User: The target is a lipocalin-like domain-containing protein from Flavobacteriaceae, possibly a single domain of it, and the binder is a 77-residue minibinder.

Target sequence: MIKNISAIVFLFLITSCSEKITEAQLSGLNGYWEIEKVTLSDGQKKEYKVNETIDYIQLDGLKGFRKKMKPNFSGTYTTSDDAETFTIFHTGDSYLLTYKTAISEWTETLKSISKDQFSVTSEDNITYFYKRYEPINISK

Starting binder: SKALEELKEFKRKMDELFEPFNQTYLLYRYYVKEHGDDDNDPIVQAFRKILNESQPIYNKLDKIYQERKKIVEKEEQ

The predicted pose of the binder on its target:
Amino acid sequence: MIKNISAIVFLFLITSCSEKITEAQLSGLNGYWEIEKVTLSDGQKKEYKVNETIDYIQLDGLKGFRKKMKPNFSGTYTTSDDAETFTIFHTGDSYLLTYKTAISEWTETLKSISKDQFSVTSEDNITYFYKRYEPINISK
Amino acid sequence: SKALEELKEFKRKMDELFEPFNQTYLLYRYYVKEHGDDDNDPIVQAFRKILNESQPIYNKLDKIYQERKKIVEKEEQ
Repeated sequence: MIKNISAIVFLFLITSCSEKITEAQLSGLNGYWEIEKVTLSDGQKKEYKVNETIDYIQLDGLKGFRKKMKPNFSGTYTTSDDAETFTIFHTGDSYLLTYKTAISEWTETLKSISKDQFSVTSEDNITYFYKRYEPINISK
Repeated sequence: SKALEELKEFKRKMDELFEPFNQTYLLYRYYVKEHGDDDNDPIVQAFRKILNESQPIYNKLDKIYQERKKIVEKEEQ
């Protein structure tokens, strides 16, 4: 009985750590991303199997850009010259990605980040879930 | 310049020629997502064959384009 109670308390303490997003985790935004799921403001969900275009994010410190890319059969990417630059602001307990172009400005709140996924919520309360893009090896 | 315009036209024609293979790659990605990337699936085998046979041809032409681009860009300075 005492041994079982100690194991339960130990597991509870382990699982209650590390829930906040830290500044050190932000570098994990770097790389290639494919949208997997969208949760609309009314709670409806849309799932995506494959995206013809993906997102490339380059972040250095708190400044970066996002760019649309199309993966090619050759292992390269077709891209436009247009990139959306952004700056990350830490406000309260949240990290905000603020994008600015010549004609518009918008903000997304970072909701989750790990090695293989991140999610953001728009100002319109739509949550976008991204998974890391993995090219298929055709040389087999 | 004439050299620059010829280079742009070559790149445009090259991209047009290979666009069907980019679409084939997209279809392969759809297929693999739905059915898995199974080495024993004849449809997977067919996709891989098409893409593997076309990729070296593209890479050779792209190498020629990149080498020519360096020459033209140096001359334009």

What does the site look like?

Advisor: It combines strand and loop residues of the target: a patch around Phe73, a stretch from Lys49 to Glu52 with Glu34 nearby, and a C-terminal segment bearing Tyr133, Ile136 and Ile138. The binder meets it with two helices. Both chains have a Glu34. All structures and binding outcomes here are computed predictions, not measurements. Each variant is compared with the parent sequence, meaning the best design up to that point.

User: What happens with F18Y and Y58E in the binder?

Advisor: Computed binding goes down, and the parent sequence stays. Binder Phe18 in helix 1 and Tyr58 in helix 2 both rest against target Phe73, with Tyr58 also reaching Ser74. The variant cannot be placed reliably, so its contacts are unknown. Added polarity beside an aromatic ring may be unfavorable, but the mutations are not separated.

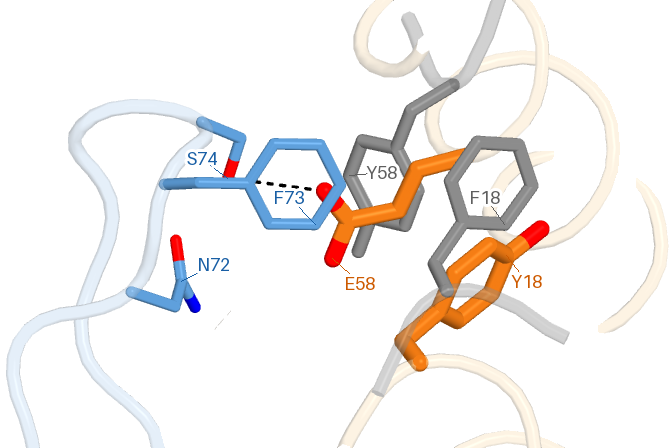
Binder mutations F18Y and Y58E near target Asn72, Phe73 and Ser74, with old side chains gray, new ones orange and target residues blue. Throughout, dashed lines are the polar contacts of just the one model drawn; the discussion ignores those that don't recur across predictions.

User: What about Y28I with Q55L?

Advisor: Computed binding goes up sharply, and this becomes the parent sequence. In helix 2, Leu55 gives up glutamine's hydrogen bond to the target Phe73 backbone but still lies against Phe73 and Ser74. In helix 1, Ile28 only grazes target Ile136, whereas tyrosine covers Ile136 and Ile138.

Elsewhere, binder Asn22 gains a hydrogen bond to target Asn72, and binder Tyr25 gains one to target Tyr133 along with contact to Ile136, which binder Arg29 stops touching. Leucine may suit the aromatic patch, and a smaller residue 28 may let Tyr25 settle in, though neither mutation can take the credit alone.

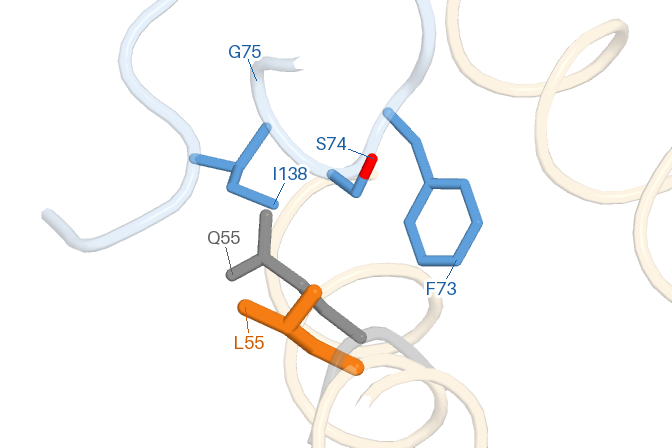
Binder mutation Q55L with target Phe73, Ser74, Gly75 and Ile138.

User: How does F21P fare?

Advisor: It is predicted to stabilize the complex and is carried forward with Y28I and Q55L. Both phenylalanine and proline at this helix 1 position touch target Phe73, so the contacts do not explain the gain. Proline usually disrupts helices, which makes this a poor case to generalize from.

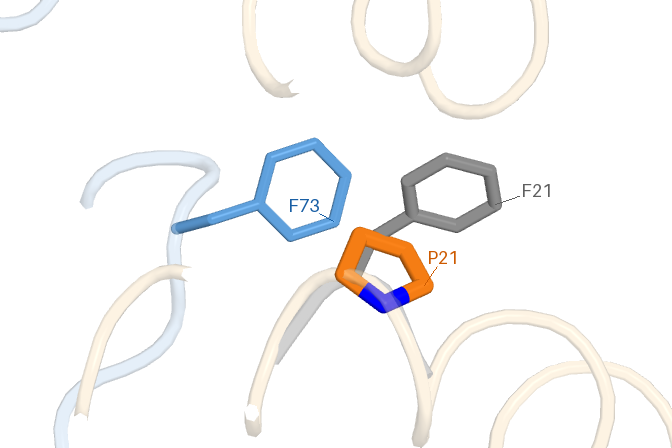
Binder mutation F21P beside target Phe73.

User: And L51W?

Advisor: It is expected to hurt badly, so Leu51 stays. This helix 2 leucine lies against target Phe73 and Ile138, as does tryptophan. However, binder Asn52 loses its hydrogen bond to the Ile138 backbone, while binder Arg48 gains one. The larger ring plausibly shifts the target's C-terminal segment into a poorer fit.

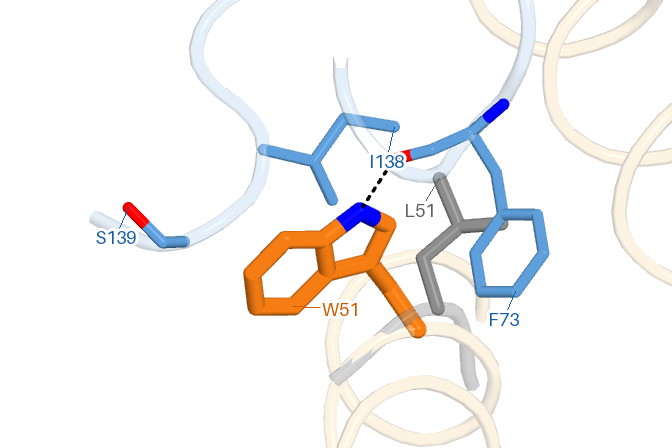
Binder mutation L51W with target Phe73, Ile138 and Ser139.

User: What does R29W do?

Advisor: Computed binding drops steeply, and the mutation is left behind. In the current parent sequence, Arg29 of helix 1 forms a salt bridge with target Glu34, hydrogen bonds to the Asn51 backbone and touches Val50 and Ile136. Tryptophan contacts target Val50, Asn51, Tyr133 and Ile136 but makes neither polar link, and binder Tyr25 loses its bond to Tyr133. Binder Lys33 now pairs with target Glu34, apparently without making up the loss.

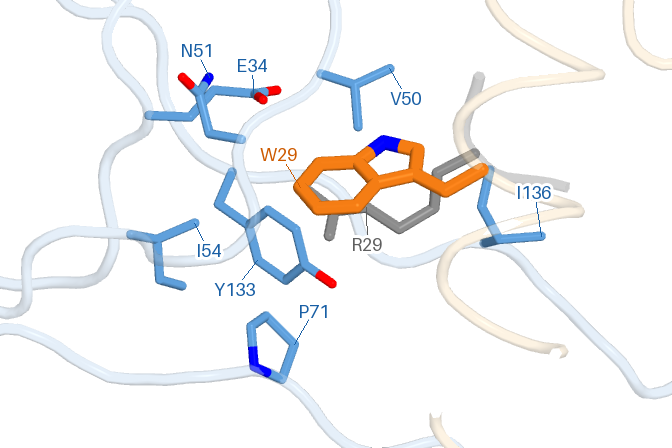
Binder mutation R29W among target Glu34, Val50, Asn51, Tyr133 and Ile136.

User: How about Y25W together with R29Y?

Advisor: The pair is predicted to destabilize the complex greatly and is not kept. Binder Tyr25, in helix 1, spans target Pro71, Asn72, Phe73, Ile136 and Ile138, hydrogen bonding to Tyr133 and the Ile136 backbone. Tryptophan loses those bonds and the Ile136 contact. Binder Tyr29 trades arginine's links to target Glu34, Val50 and Asn51 for more contact with the C-terminal segment, including a bond to the Glu134 backbone. The disrupted polar network is a likely cause, with each mutation's share unclear.

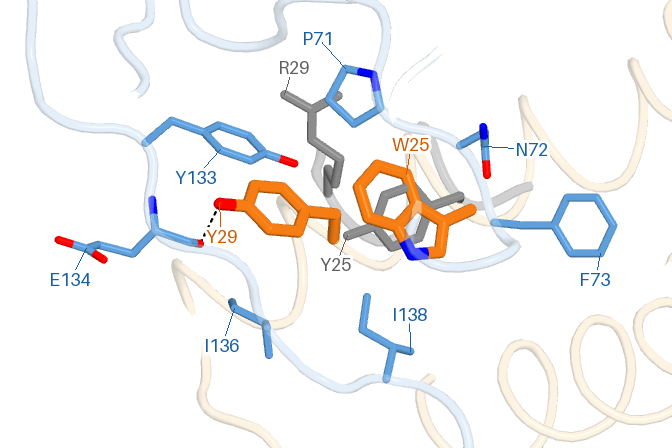
Binder mutations Y25W and R29Y with target Pro71, Phe73, Tyr133, Glu134, Ile136 and Ile138.

User: What is the prediction for E34I in the binder?

Advisor: Computed binding goes down by a large margin, so the glutamate remains. From helix 1 it forms a salt bridge with target Lys49, which isoleucine cannot do. Losing that pairing is a reasonable explanation, although the variant's position on the target is too uncertain to inspect.

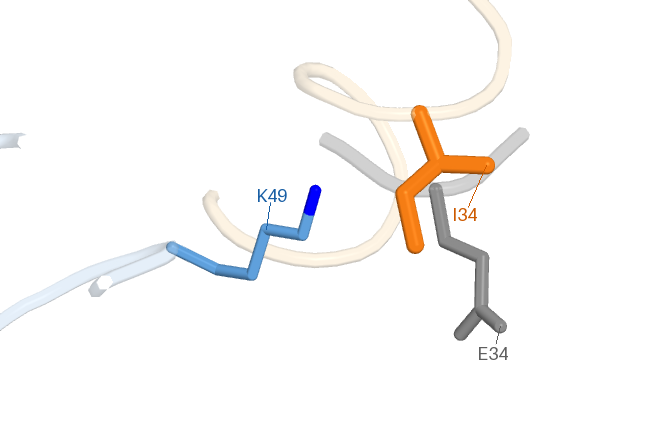
Binder mutation E34I near target Lys49.

User: And Y25F with Y30I?

Advisor: These are expected to hurt, and both tyrosines stay. Binder Phe25 keeps most of the ring contacts, but it loses target Ile136 and has no hydroxyl to bond with Tyr133. Further along helix 1, Tyr30 touches target Lys49 and Val50, while isoleucine reaches only Val50. Either loss could contribute.

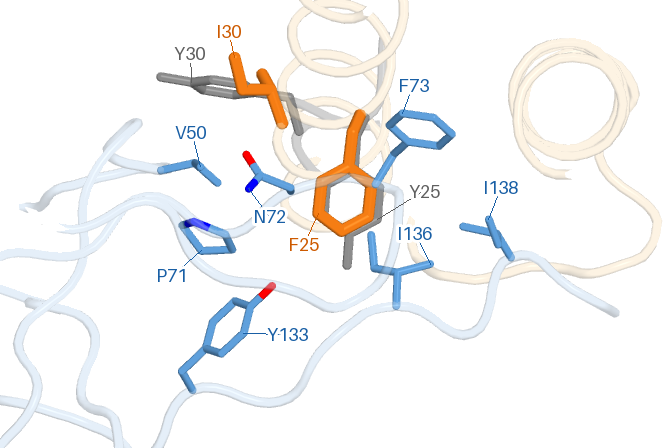
Binder mutations Y25F and Y30I with target Val50, Pro71, Phe73, Tyr133 and Ile136.

User: What comes of Y30F plus Y58Q?

Advisor: Computed binding falls, leaving the parent sequence unchanged. Binder Phe30 still meets target Lys49 and Val50. Binder Gln58 still meets target Phe73 and now hydrogen bonds to Ser74 instead of resting on it. The contacts show no clear cause, though the missing ring at 58 or hydroxyl at 30 may matter.

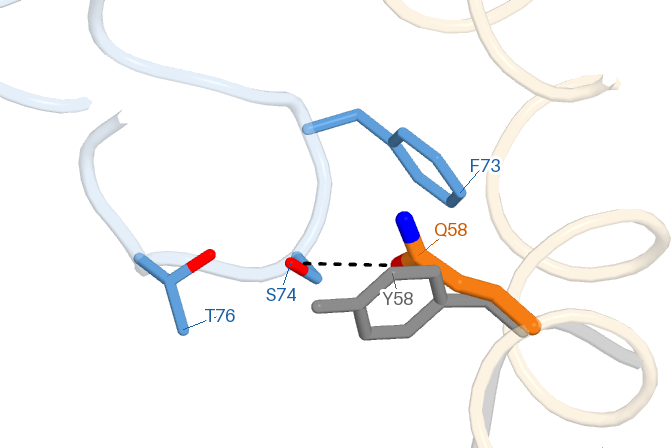
Binder mutation Y58Q beside target Phe73, Ser74 and Thr76.

User: What about Y25A alone?

Advisor: It is predicted to destabilize the complex and is dropped. Alanine retains only the contact with target Phe73, losing tyrosine's hydrogen bonds and its reach to the C-terminal segment. Binder Arg29 also loses its bond to target Asn51, and binder Val32 separates from target Ile136. This suggests that Tyr25 helps hold its neighbors against the target too.

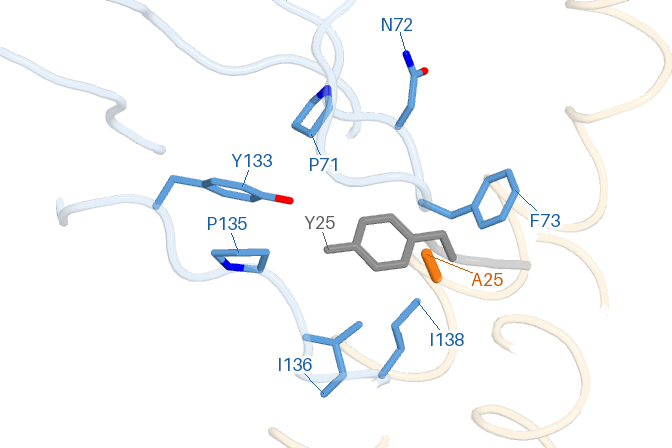
Binder mutation Y25A with target Pro71, Asn72, Phe73, Tyr133, Ile136 and Ile138.

User: How does R29Q compare with the parent sequence?

Advisor: Computed binding goes down, so arginine is retained. Glutamine keeps the contacts with target Val50 and Ile136 but lacks the Glu34 salt bridge and the Asn51 backbone bond. As with tryptophan, binder Lys33 picks up target Glu34 and binder Tyr25 loses its bond to target Tyr133. Both results point to arginine's polar links, and tryptophan's bulk may explain its larger penalty.

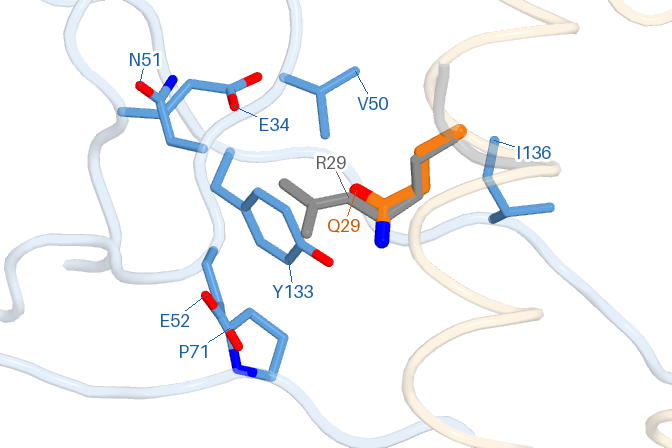
Binder mutation R29Q among target Glu34, Val50, Asn51, Tyr133 and Ile136.

User: What happens with K33W and E34Y?

Advisor: They are expected to hurt severely, and neither is adopted. Binder Lys33, in helix 1, lies against target Lys49 and Val50, close to the like charge of Lys131, while binder Glu34 pairs with Lys49. No dependable arrangement emerges for the variant. Removing the salt bridge fits the E34I result, but the added aromatic bulk could also interfere.

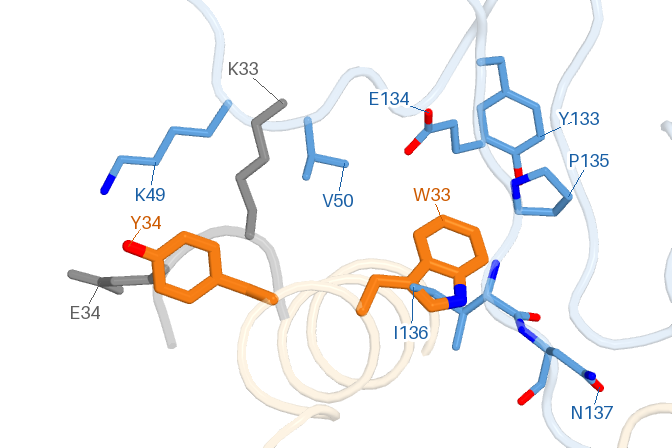
Binder mutations K33W and E34Y, overlaid on the parent sequence's pose, with target Lys49, Val50 and Tyr133 through Asn137.

User: And Y58T?

Advisor: Computed binding declines, and Tyr58 stays. Threonine touches target Phe73 but no longer Ser74, and binder Phe18 also loses contact with Phe73. A large ring at 58 seems to help enclose this patch, consistent with the variants carrying glutamate or glutamine there.

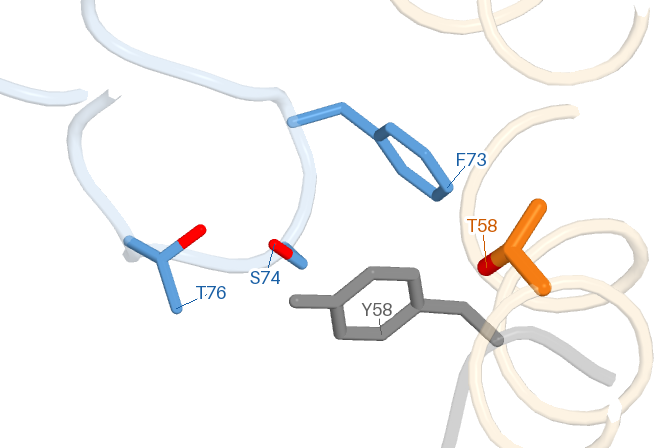
Binder mutation Y58T beside target Phe73, Ser74 and Thr76.

User: What do N22W and S54V do?

Advisor: They are predicted to destabilize the complex strongly and are set aside. Binder Asn22, in helix 1, hydrogen bonds to target Asn72 and the Phe73 backbone, while Ser54 in helix 2 touches Phe73. The variant's modelled placement is unreliable. Tryptophan may not fit asparagine's polar niche, but valine's part cannot be excluded.

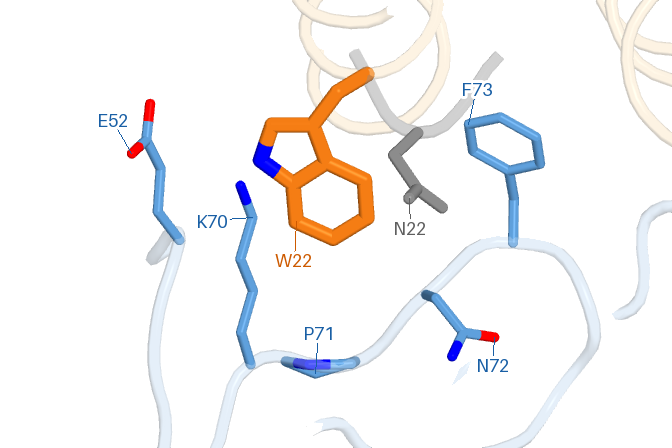
Binder mutation N22W with target Glu52, Lys70, Pro71, Asn72 and Phe73.

User: How about N22T with Y30V?

Advisor: Computed binding goes far down, so the parent sequence stands. Binder Thr22 only brushes target Asn72 and Phe73, without asparagine's hydrogen bonds. Binder Val30 keeps target Val50 but loses Lys49. Both replacements appear too short to reproduce the original contacts.

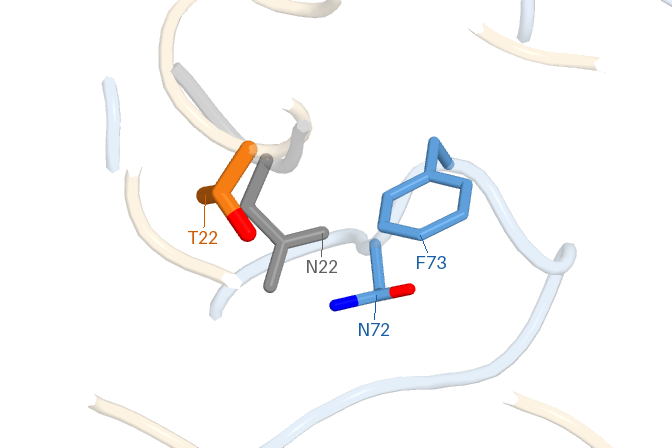
Binder mutation N22T beside target Asn72 and Phe73.

User: And Y30V with N52Y?

Advisor: This combination is expected to hurt and is not carried forward. Binder Val30 again misses target Lys49. In helix 2, Tyr52 leans on target Ser139, replacing asparagine's hydrogen bond to the Ile138 backbone. Since this variant and the previous one share Y30V, N22T appears costlier than N52Y in that background.

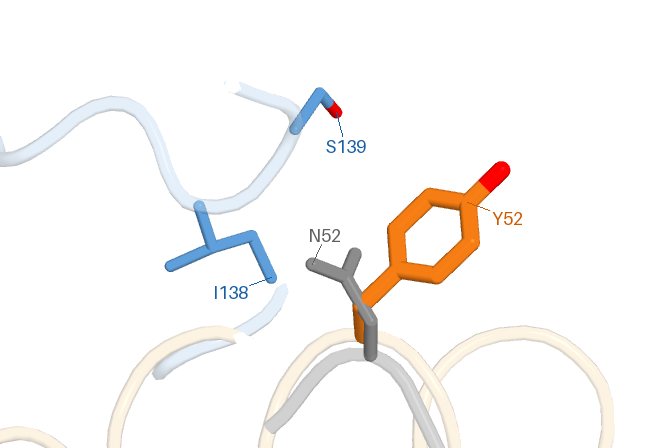
Binder mutation N52Y near target Ile138 and Ser139.

User: Which design is best overall?

Advisor: The one carrying F21P, Y28I and Q55L. Its computed binding is far above that of the start, and its interface is predicted with confidence.

Its sequence: SKALEELKEFKRKMDELFEPPNQTYLLIRYYVKEHGDDDNDPIVQAFRKILNESLPIYNKLDKIYQERKKIVEKEEQ

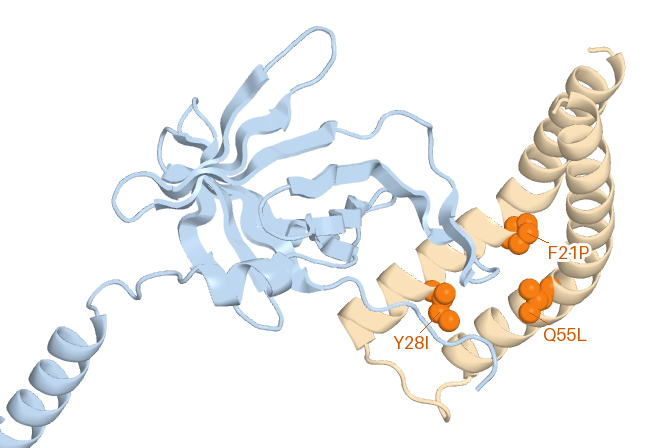
The whole final complex, with the target pale blue, the binder pale orange and the side chains from F21P, Y28I and Q55L as orange spheres.

User: What does this target want from a binder?

Advisor: The predictions favor a largely nonpolar cradle around target Phe73, built from binder Phe18, Pro21, Leu51, Leu55 and Tyr58. Leu55 is supported only in combination with the smaller Ile28, and the benefit of Pro21 is unexplained.

They also favor precise polar contacts from helix 1: Asn22 for target Asn72 and the Phe73 backbone, Tyr25 to bridge that patch to target Tyr133 and Ile136, Arg29 for target Glu34 and Asn51, and an acidic residue 34 facing target Lys49. Keeping binder Tyr30 and Asn52 looks sensible, though that evidence comes from paired mutations.

The predictions argue against tryptophan at binder positions 29 and 51, against shrinking the tyrosines at 25 and 58, and against exchanging the salt-bridging residues at 29 and 34 for neutral side chains.